Student: What is the target, and where does the minibinder sit?

Tutor: It is a DUF4402 domain-containing protein from Collimonas. The site spans several strands, with neighboring helices and loops. All structures and binding effects here are computed predictions, not measurements.

Student: The target sequence is: MKLIYRIILLCLATSSAQGAAIGGYRGDAPNVELRISINGQAVLGERELEELSLSATEQELRVAFDQSLTSLTRGQSVQLTVEMIESNGIRSDVTANPAMFYDAVGRDTLSVSNDGFVTALPDSSGSVIGQLLVLYNTPEKSGFNYVYFDIDPNK

The starting binder, our first parent sequence, is: MRKYKFAKPKPSEDYEKIKKIIKELKKNNPDLAIEALAQMQIAYGFDEELGRAAFKELFADEADPEELDEIFEDIESGKEYIRRVILN

This is the structural model for those sequences.
């Protein structure tokens, strides 16, 4: 029942009423926020775009998505910085933390190291949007985000 | 405005990797795991049948089949909205 309520909130954009936990045995870890930056600039991830979608107009959302993209040409690399933000406001740099997991959608667009070093692959075909999962997962704390890359935007 | 194209993963290979990642997350935070899979389904634009099967496989112990179908229908409606407004 809690799971259904949370999904409905995501899809219906209704009030932010919290669902009651069903089955307290699950021992859910507290959620944390993962905020990404590149070259000292904050990058809007999918979690921030989703939250914006609850109140933004379609035009505002499209502008935010356009601004969320980091442009890469083939062979170019960038280093992510990932900050974990706990519910009590404590912030820590988790970029190289062993609990971090980074994964690129499709091997032909991006590669990513275990410490967040991202490379646009030379085999990328044309202009495409690449996606990167950023995940922190421990029994005590878990969170995720996605970041978007605009690969070869002028090709 | 500019039209975007998302890079398409190979469905079976990327879906198996995604299922493994989500299963590990589910061990610690089942609610977050569902949310992550929902956003992967929306962002990756995976086939509806493959996505529904993966969702039911991973979360059969969390809710009845009818509840899982209702959740997945809401995810697919969100996918259509986001793809119309943001990605299309």
């Amino acid at each position: 029942m809690k799971l259904i309520y949370r999904i409905i909130l995501l899809c219906l954009a209704t009030s932010s009423a919290q669902g009651a936990a069903i089955g307290g045995y699950r021992g859910d870890a507290p959620n944390v926020e993962l905020r990404i930056s590149i070259n000292g600039q904050a990058v809007l991830g999918e979690r921030e775009l989703e939250e914006l979608s609850l109140s933004a107009t379609e035009q505002e959302l499209r502008v935010a998505f356009d601004q969320s993209l980091t442009s890469l040409t083939r062979g170019q690399s960038v280093q992510l910085t990932v900050e974990m933000i706990e519910s009590n406001g404590i912030r820590s740099d988790v970029t190289a933390n062993p609990a971090m997991f980074y994964d690129a959608v499709g091997r032909d667009t991006l590669s990513v190291s275990n410490d967040g070093f991202v490379t646009a692959l030379p085999d990328s075909s044309g202009s495409v949007i690449g996606q990167l999962l950023v995940l922190y997962n421990t029994p005590e704390k878990s969170g995720f985000n996605y970041v978007y890359f605009d690969i070869d935007p002028n090709k | 405005m500019r039209k975007y194209k998302f890079a398409k993963p190979k469905p079976s290979e990327d879906y198996e990797k995604i299922k493994k990642i989500i299963k590990e997350l589910k061990k610690n935070n089942p609610d977050l795991a569902i949310e992550a899979l929902a956003q992967m389904q929306i962002a990756y634009g995976f086939d509806e049948e493959l996505g529904r099967a993966a969702f039911k496989e991973l979360f059969a112990d969390e809710a009845d089949p009818e509840e899982l179908d209702e959740i997945f229908e809401d995810i697919e409606s969100g996918k259509e909205y986001i793809r119309r407004v943001i990605l299309n």

Will the target be bound less tightly after swapping M to I at position 1 and A to P at position 36?

Tutor: Yes, less tightly, by prediction. Binder position 1 nearly loses target R62, and position 36 nearly loses target F144. Proline may also strain helix 2, but the swaps' effects cannot be separated.

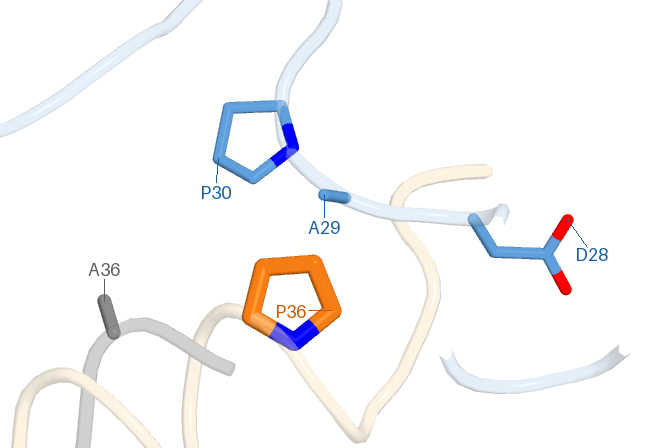
A to P at position 36 near target D28, A29 and P30, with the old binder overlaid on the new pose (old side chain gray, new orange, target blue). These views use one predicted model apiece and draw its polar contacts as dashes; the discussion ignores those that don't recur across predictions.

Student: Would K to F at position 5 and N to V at position 29 be worth keeping?

Tutor: No, predicted binding declines. Binder position 5 keeps its backbone hydrogen bond to target I129, but loop position 29 trades a hydrogen bond with target N31 for contact with target P30, possibly a poor exchange.

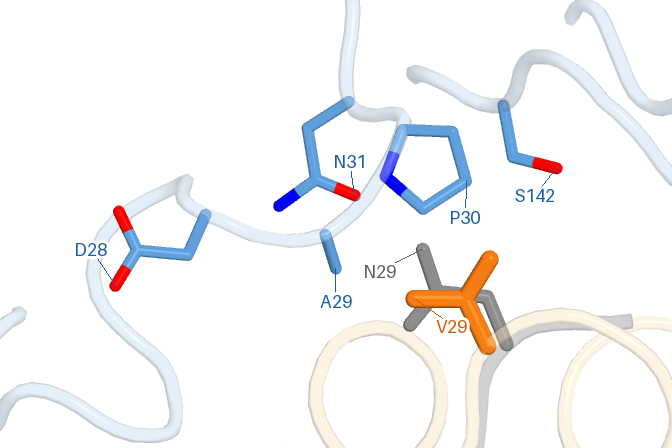
N to V at position 29, near target P30, N31 and S142.

Student: True or false: E to F at position 24 with I to N at position 71 strengthens binding.

Tutor: False; predicted binding is essentially unchanged. The new ring in helix 1 lies against target L135 and N137, while the asparagine in helix 4 largely gives up target I4 and I7. Gain and loss may cancel.

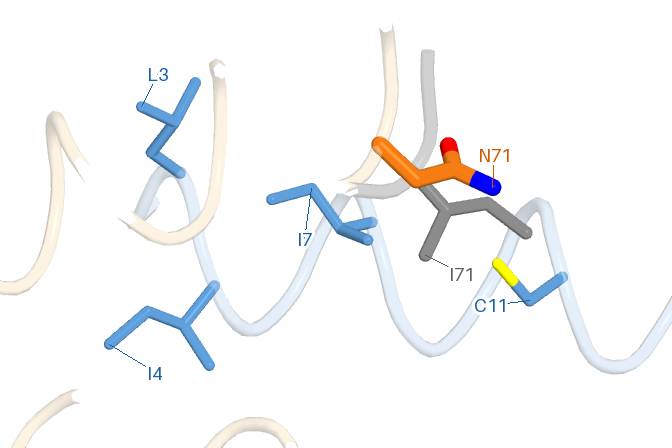
I to N at position 71, near target I4 and I7.

Student: Briefly: E to Y at position 13, V to L at position 85, and binding?

Tutor: No real predicted effect. The tyrosine adds a hydrogen bond to target R107, while the leucine keeps target E58 but loses target L61.

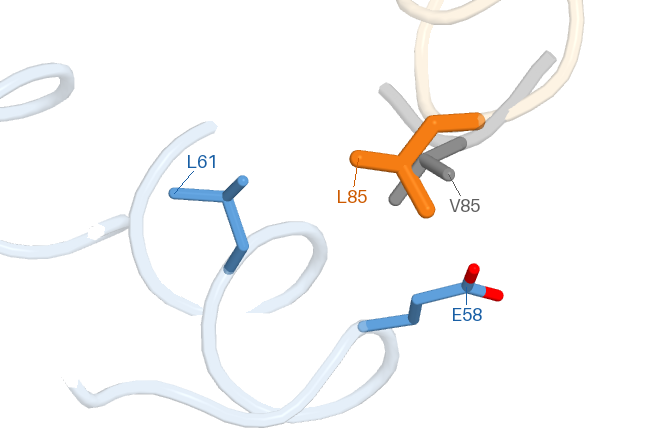
V to L at position 85, near target E58 and L61.

Student: Rate L to R at position 25.

Tutor: Very harmful to binding, the predictions say. This helix 1 leucine rests against target L135 and N137. Arginine hydrogen-bonds to the latter's backbone but loses the former, and the binder shifts. A charge probably suits this partly greasy patch poorly.

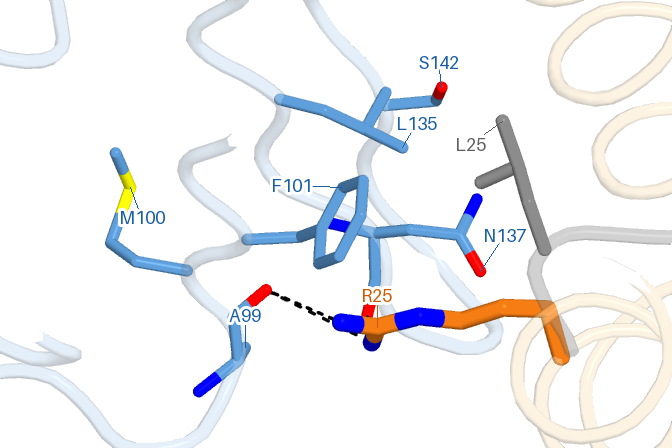
L to R at position 25, near target F101, L135 and N137.

Student: Would N to D at position 28 compromise the binder's hold?

Tutor: Yes, a weaker hold is expected. Asparagine hydrogen-bonds to target N137 and the backbone of target T138. Aspartate keeps no lasting contact, plausibly because its side chain cannot donate hydrogen bonds.

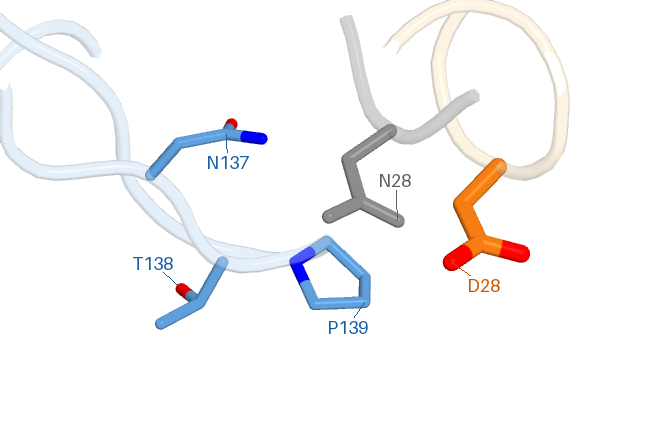
N to D at position 28, near target N137, T138 and P139.

Student: Will the target be bound less tightly after Y to R at position 4?

Tutor: No, about equally tightly, as modelled. This loop tyrosine touches target R62, F65, L69 and I129 and hydrogen-bonds to target D66. Arginine keeps target I129 and forms a salt bridge with target D66, which may offset the lost ring.

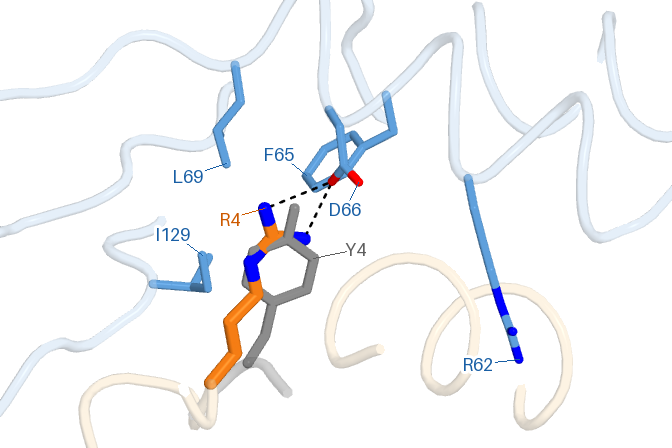
Y to R at position 4, near target F65, D66 and I129.

Student: Would Y to A at position 4 and N to L at position 28 be worth adopting?

Tutor: No, predicted binding falls sharply. Alanine touches target V128 and I129 but no longer reaches the helix carrying target F65 and D66. Leucine stays against target T138 and P139 without asparagine's hydrogen bonds. Either loss could matter.

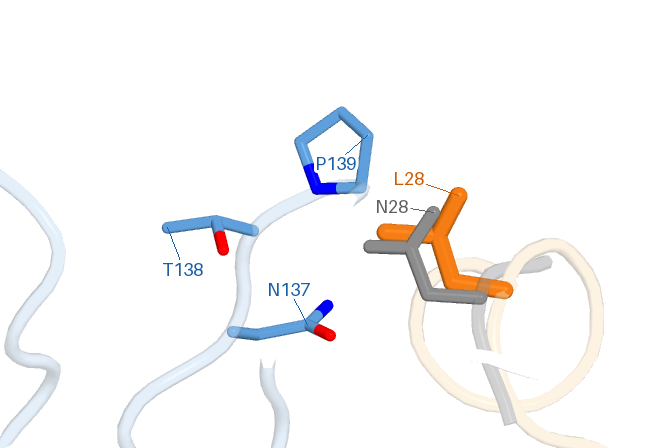
N to L at position 28, near target N137, T138 and P139.

Student: True or false: E to N at position 13 with N to V at position 29 strengthens binding.

Tutor: False; this mutant is predicted to bind far more weakly. Binder position 13 has no stable contact either way, while position 29 loses its hydrogen bond to target N31. The binder shifts, but these local contacts hardly explain so large a drop.

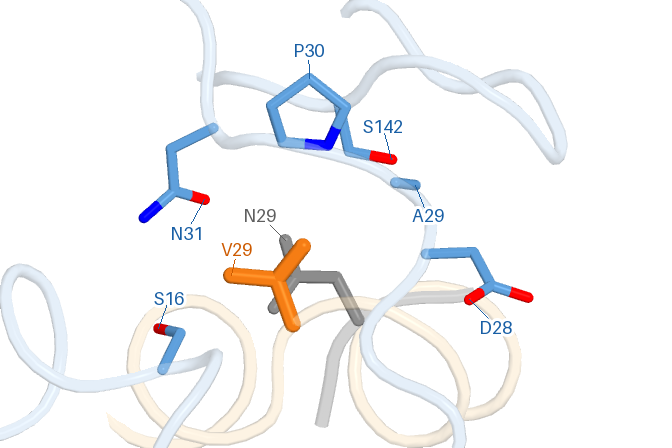
N to V at position 29, near target D28, N31 and S142.

Student: Briefly: Y to F at position 81 and binding?

Tutor: A predicted improvement, so this mutant becomes the parent sequence. The helix 4 ring keeps target E58 and now also meets target L61. Shedding the hydroxyl may let it settle nearer that nonpolar side chain.

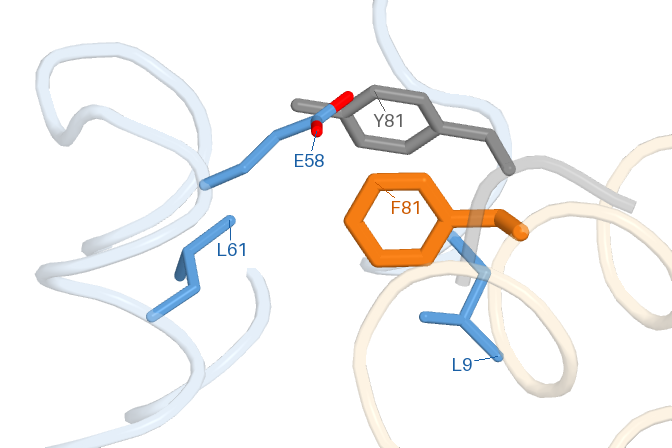
Y to F at position 81, near target E58 and L61.

Student: Rate L to Y at position 25 with E to M at position 62.

Tutor: Very harmful to computed binding. Tyrosine loses leucine's contacts with target L135 and N137, perhaps through bulk. Methionine, at a loop position idle in the parent sequence, only grazes target K2.

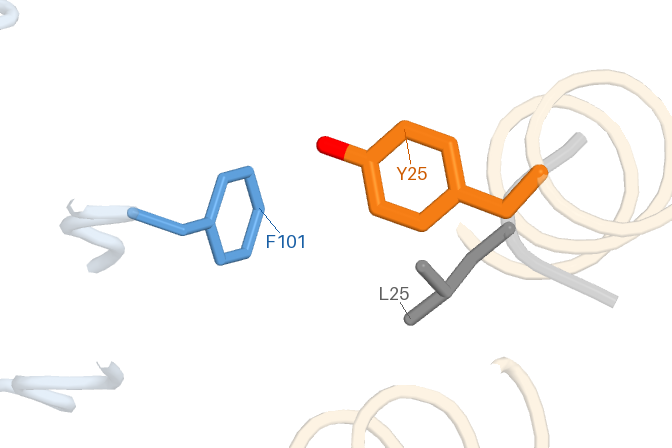
L to Y at position 25 near target F101, with the old binder overlaid on the new pose.

Student: Would K to R at position 17 compromise the hold?

Tutor: Unlikely; the predicted hold stays about the same. Both side chains form a salt bridge from helix 1 to target D103. Arginine adds a hydrogen bond to the backbone of target A104, but leaves target F101 and nears the positive target R107.

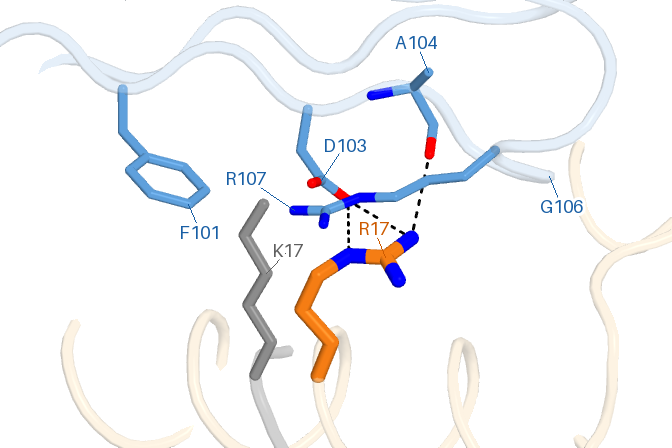
K to R at position 17, near target D103, A104 and R107.

Student: Will the target be bound less tightly after M to A at position 40?

Tutor: No, about equally tightly, by prediction. This helix 2 position exchanges target V105 for target Y146 as the binder shifts, so a long side chain seems dispensable.

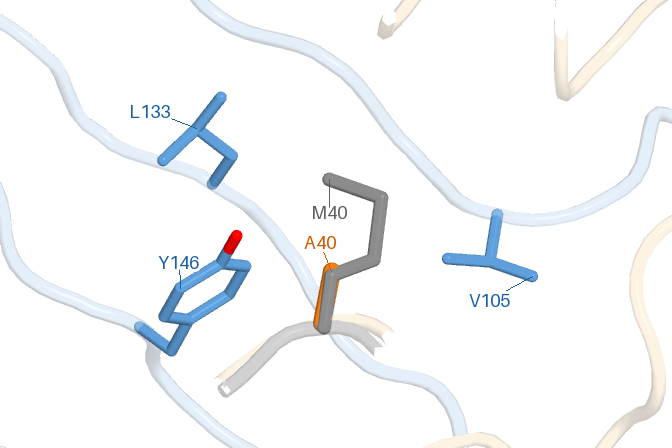
M to A at position 40, near target V105, L133 and Y146.

Student: Would L to E at position 25 be worth keeping?

Tutor: No, predicted binding declines steeply. No reliable bound arrangement emerges, so the new contacts are unknown. Both charges and a polar ring accompany large losses here, suggesting the patch at target L135 prefers a modest hydrophobic partner.

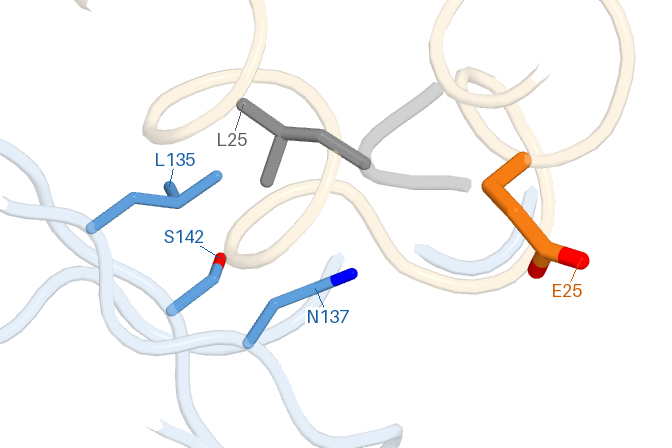
L to E at position 25 near target L135 and N137, with the mutant overlaid on the earlier pose.

Student: True or false: Y to R at position 44 with F to K at position 59 strengthens binding.

Tutor: False; predicted binding gets much weaker, with no trustworthy placement. Binder Y44 ordinarily lies against target V105, G106 and Q131. Binder F59, in helix 3, has no lasting target contact and may support the fold. Either swap could be responsible.

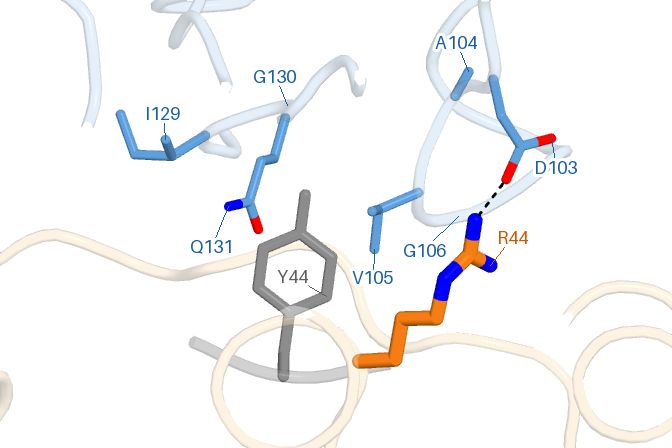
Y to R at position 44, near target V105, G106 and Q131.

Student: Briefly: K to R at position 17, Q to G at position 39, and binding?

Tutor: They improve predicted binding, and both enter the parent sequence. Arginine keeps the salt bridge to target D103. Glycine, in helix 2, gives up target E46 and only brushes target Y146, while binder K79 gains salt bridges to target E46 and E50. Arginine alone is neutral, which points to glycine or the pairing; removing glutamine may make room for helix 4 to approach.

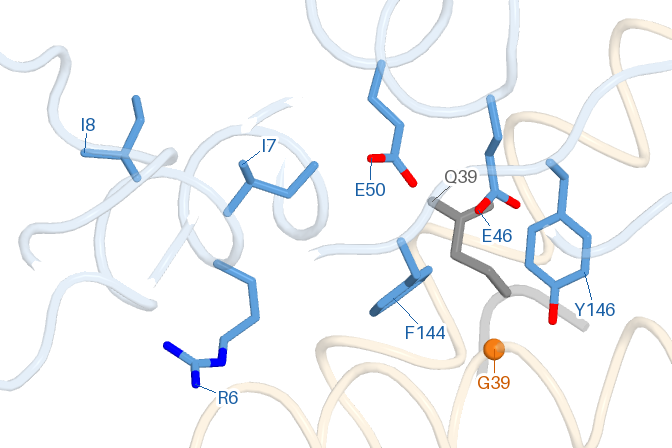
Q to G at position 39, near target E46, E50 and Y146.

Student: Rate A to L at position 36.

Tutor: Harmful, as modelled. Leucine keeps target F144 and adds target L133 and a backbone hydrogen bond to target Y146, but binder I82 loses target L49. The contacts do not clearly explain the decline.

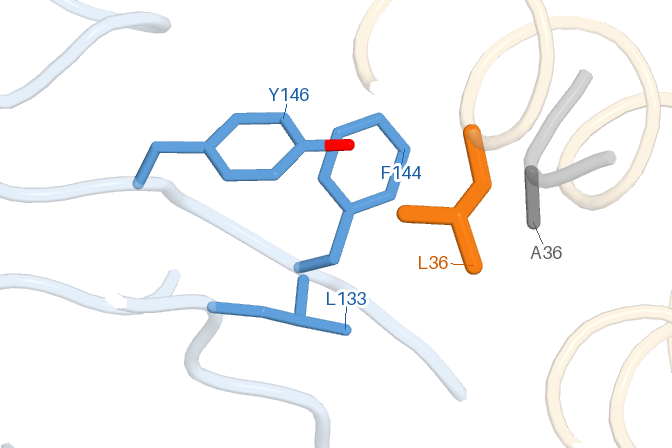
A to L at position 36, near target L133, F144 and Y146.

Student: Would A to E at position 7 with I to F at position 86 compromise the hold?

Tutor: Yes, the predicted hold weakens. Glutamate hydrogen-bonds to the target loop from R107 to T109, but sits near the negative target D108 and forfeits alanine's backbone pairing with target I129. Phenylalanine keeps target F65 but loses a backbone hydrogen bond to target R62. Binder K79 also loses its salt bridges.

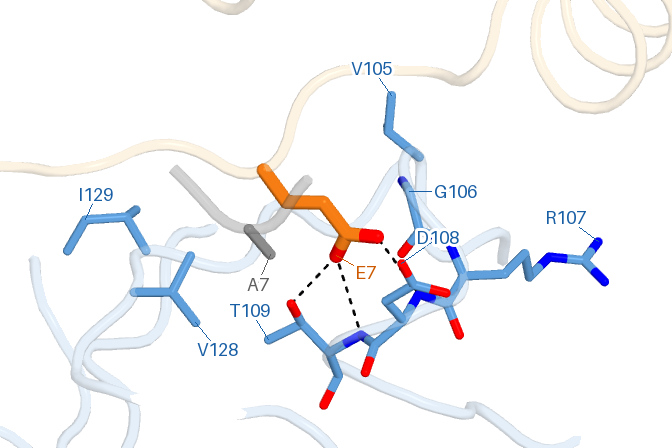
A to E at position 7, near target D108, T109 and I129.

Student: Which design comes out best?

Tutor: The one with Y to F at position 81, K to R at position 17 and Q to G at position 39. It is predicted to bind better than the start: MRKYKFAKPKPSEDYERIKKIIKELKKNNPDLAIEALAGMQIAYGFDEELGRAAFKELFADEADPEELDEIFEDIESGKEFIRRVILN

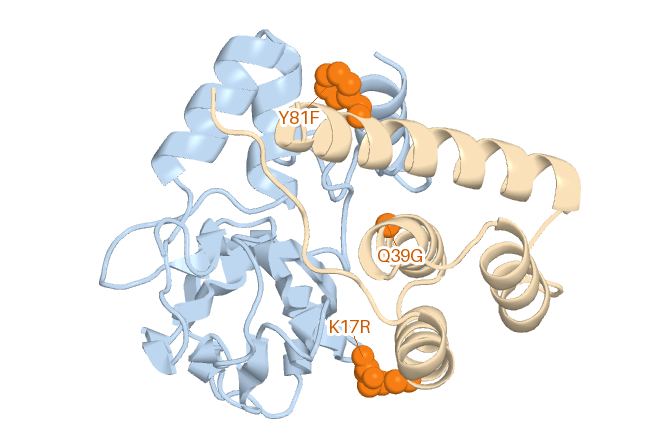
The final complex, with the target pale blue, the binder pale orange and side chains that differ from the start as orange spheres.

Student: So what does this target want from a binder?

Tutor: The predictions favor backbone pairing from binder positions 5 and 7 to target I129, and tyrosine or arginine at position 4 to reach target D66. Along helix 1, they favor a positive charge at 17 for target D103, leucine at 25, and asparagine at 28 for target N137 and T138, followed by another asparagine at 29.

They also favor alanine at binder position 36 against target F144, glycine at 39 with lysine at 79 reaching target E46 and E50, and phenylalanine at 81 beside target E58. They argue against a charge at 25, aspartate at 28 or leucine at 36, and, less certainly, against replacing the binder's aromatic residues at 44 and 59 with charged ones.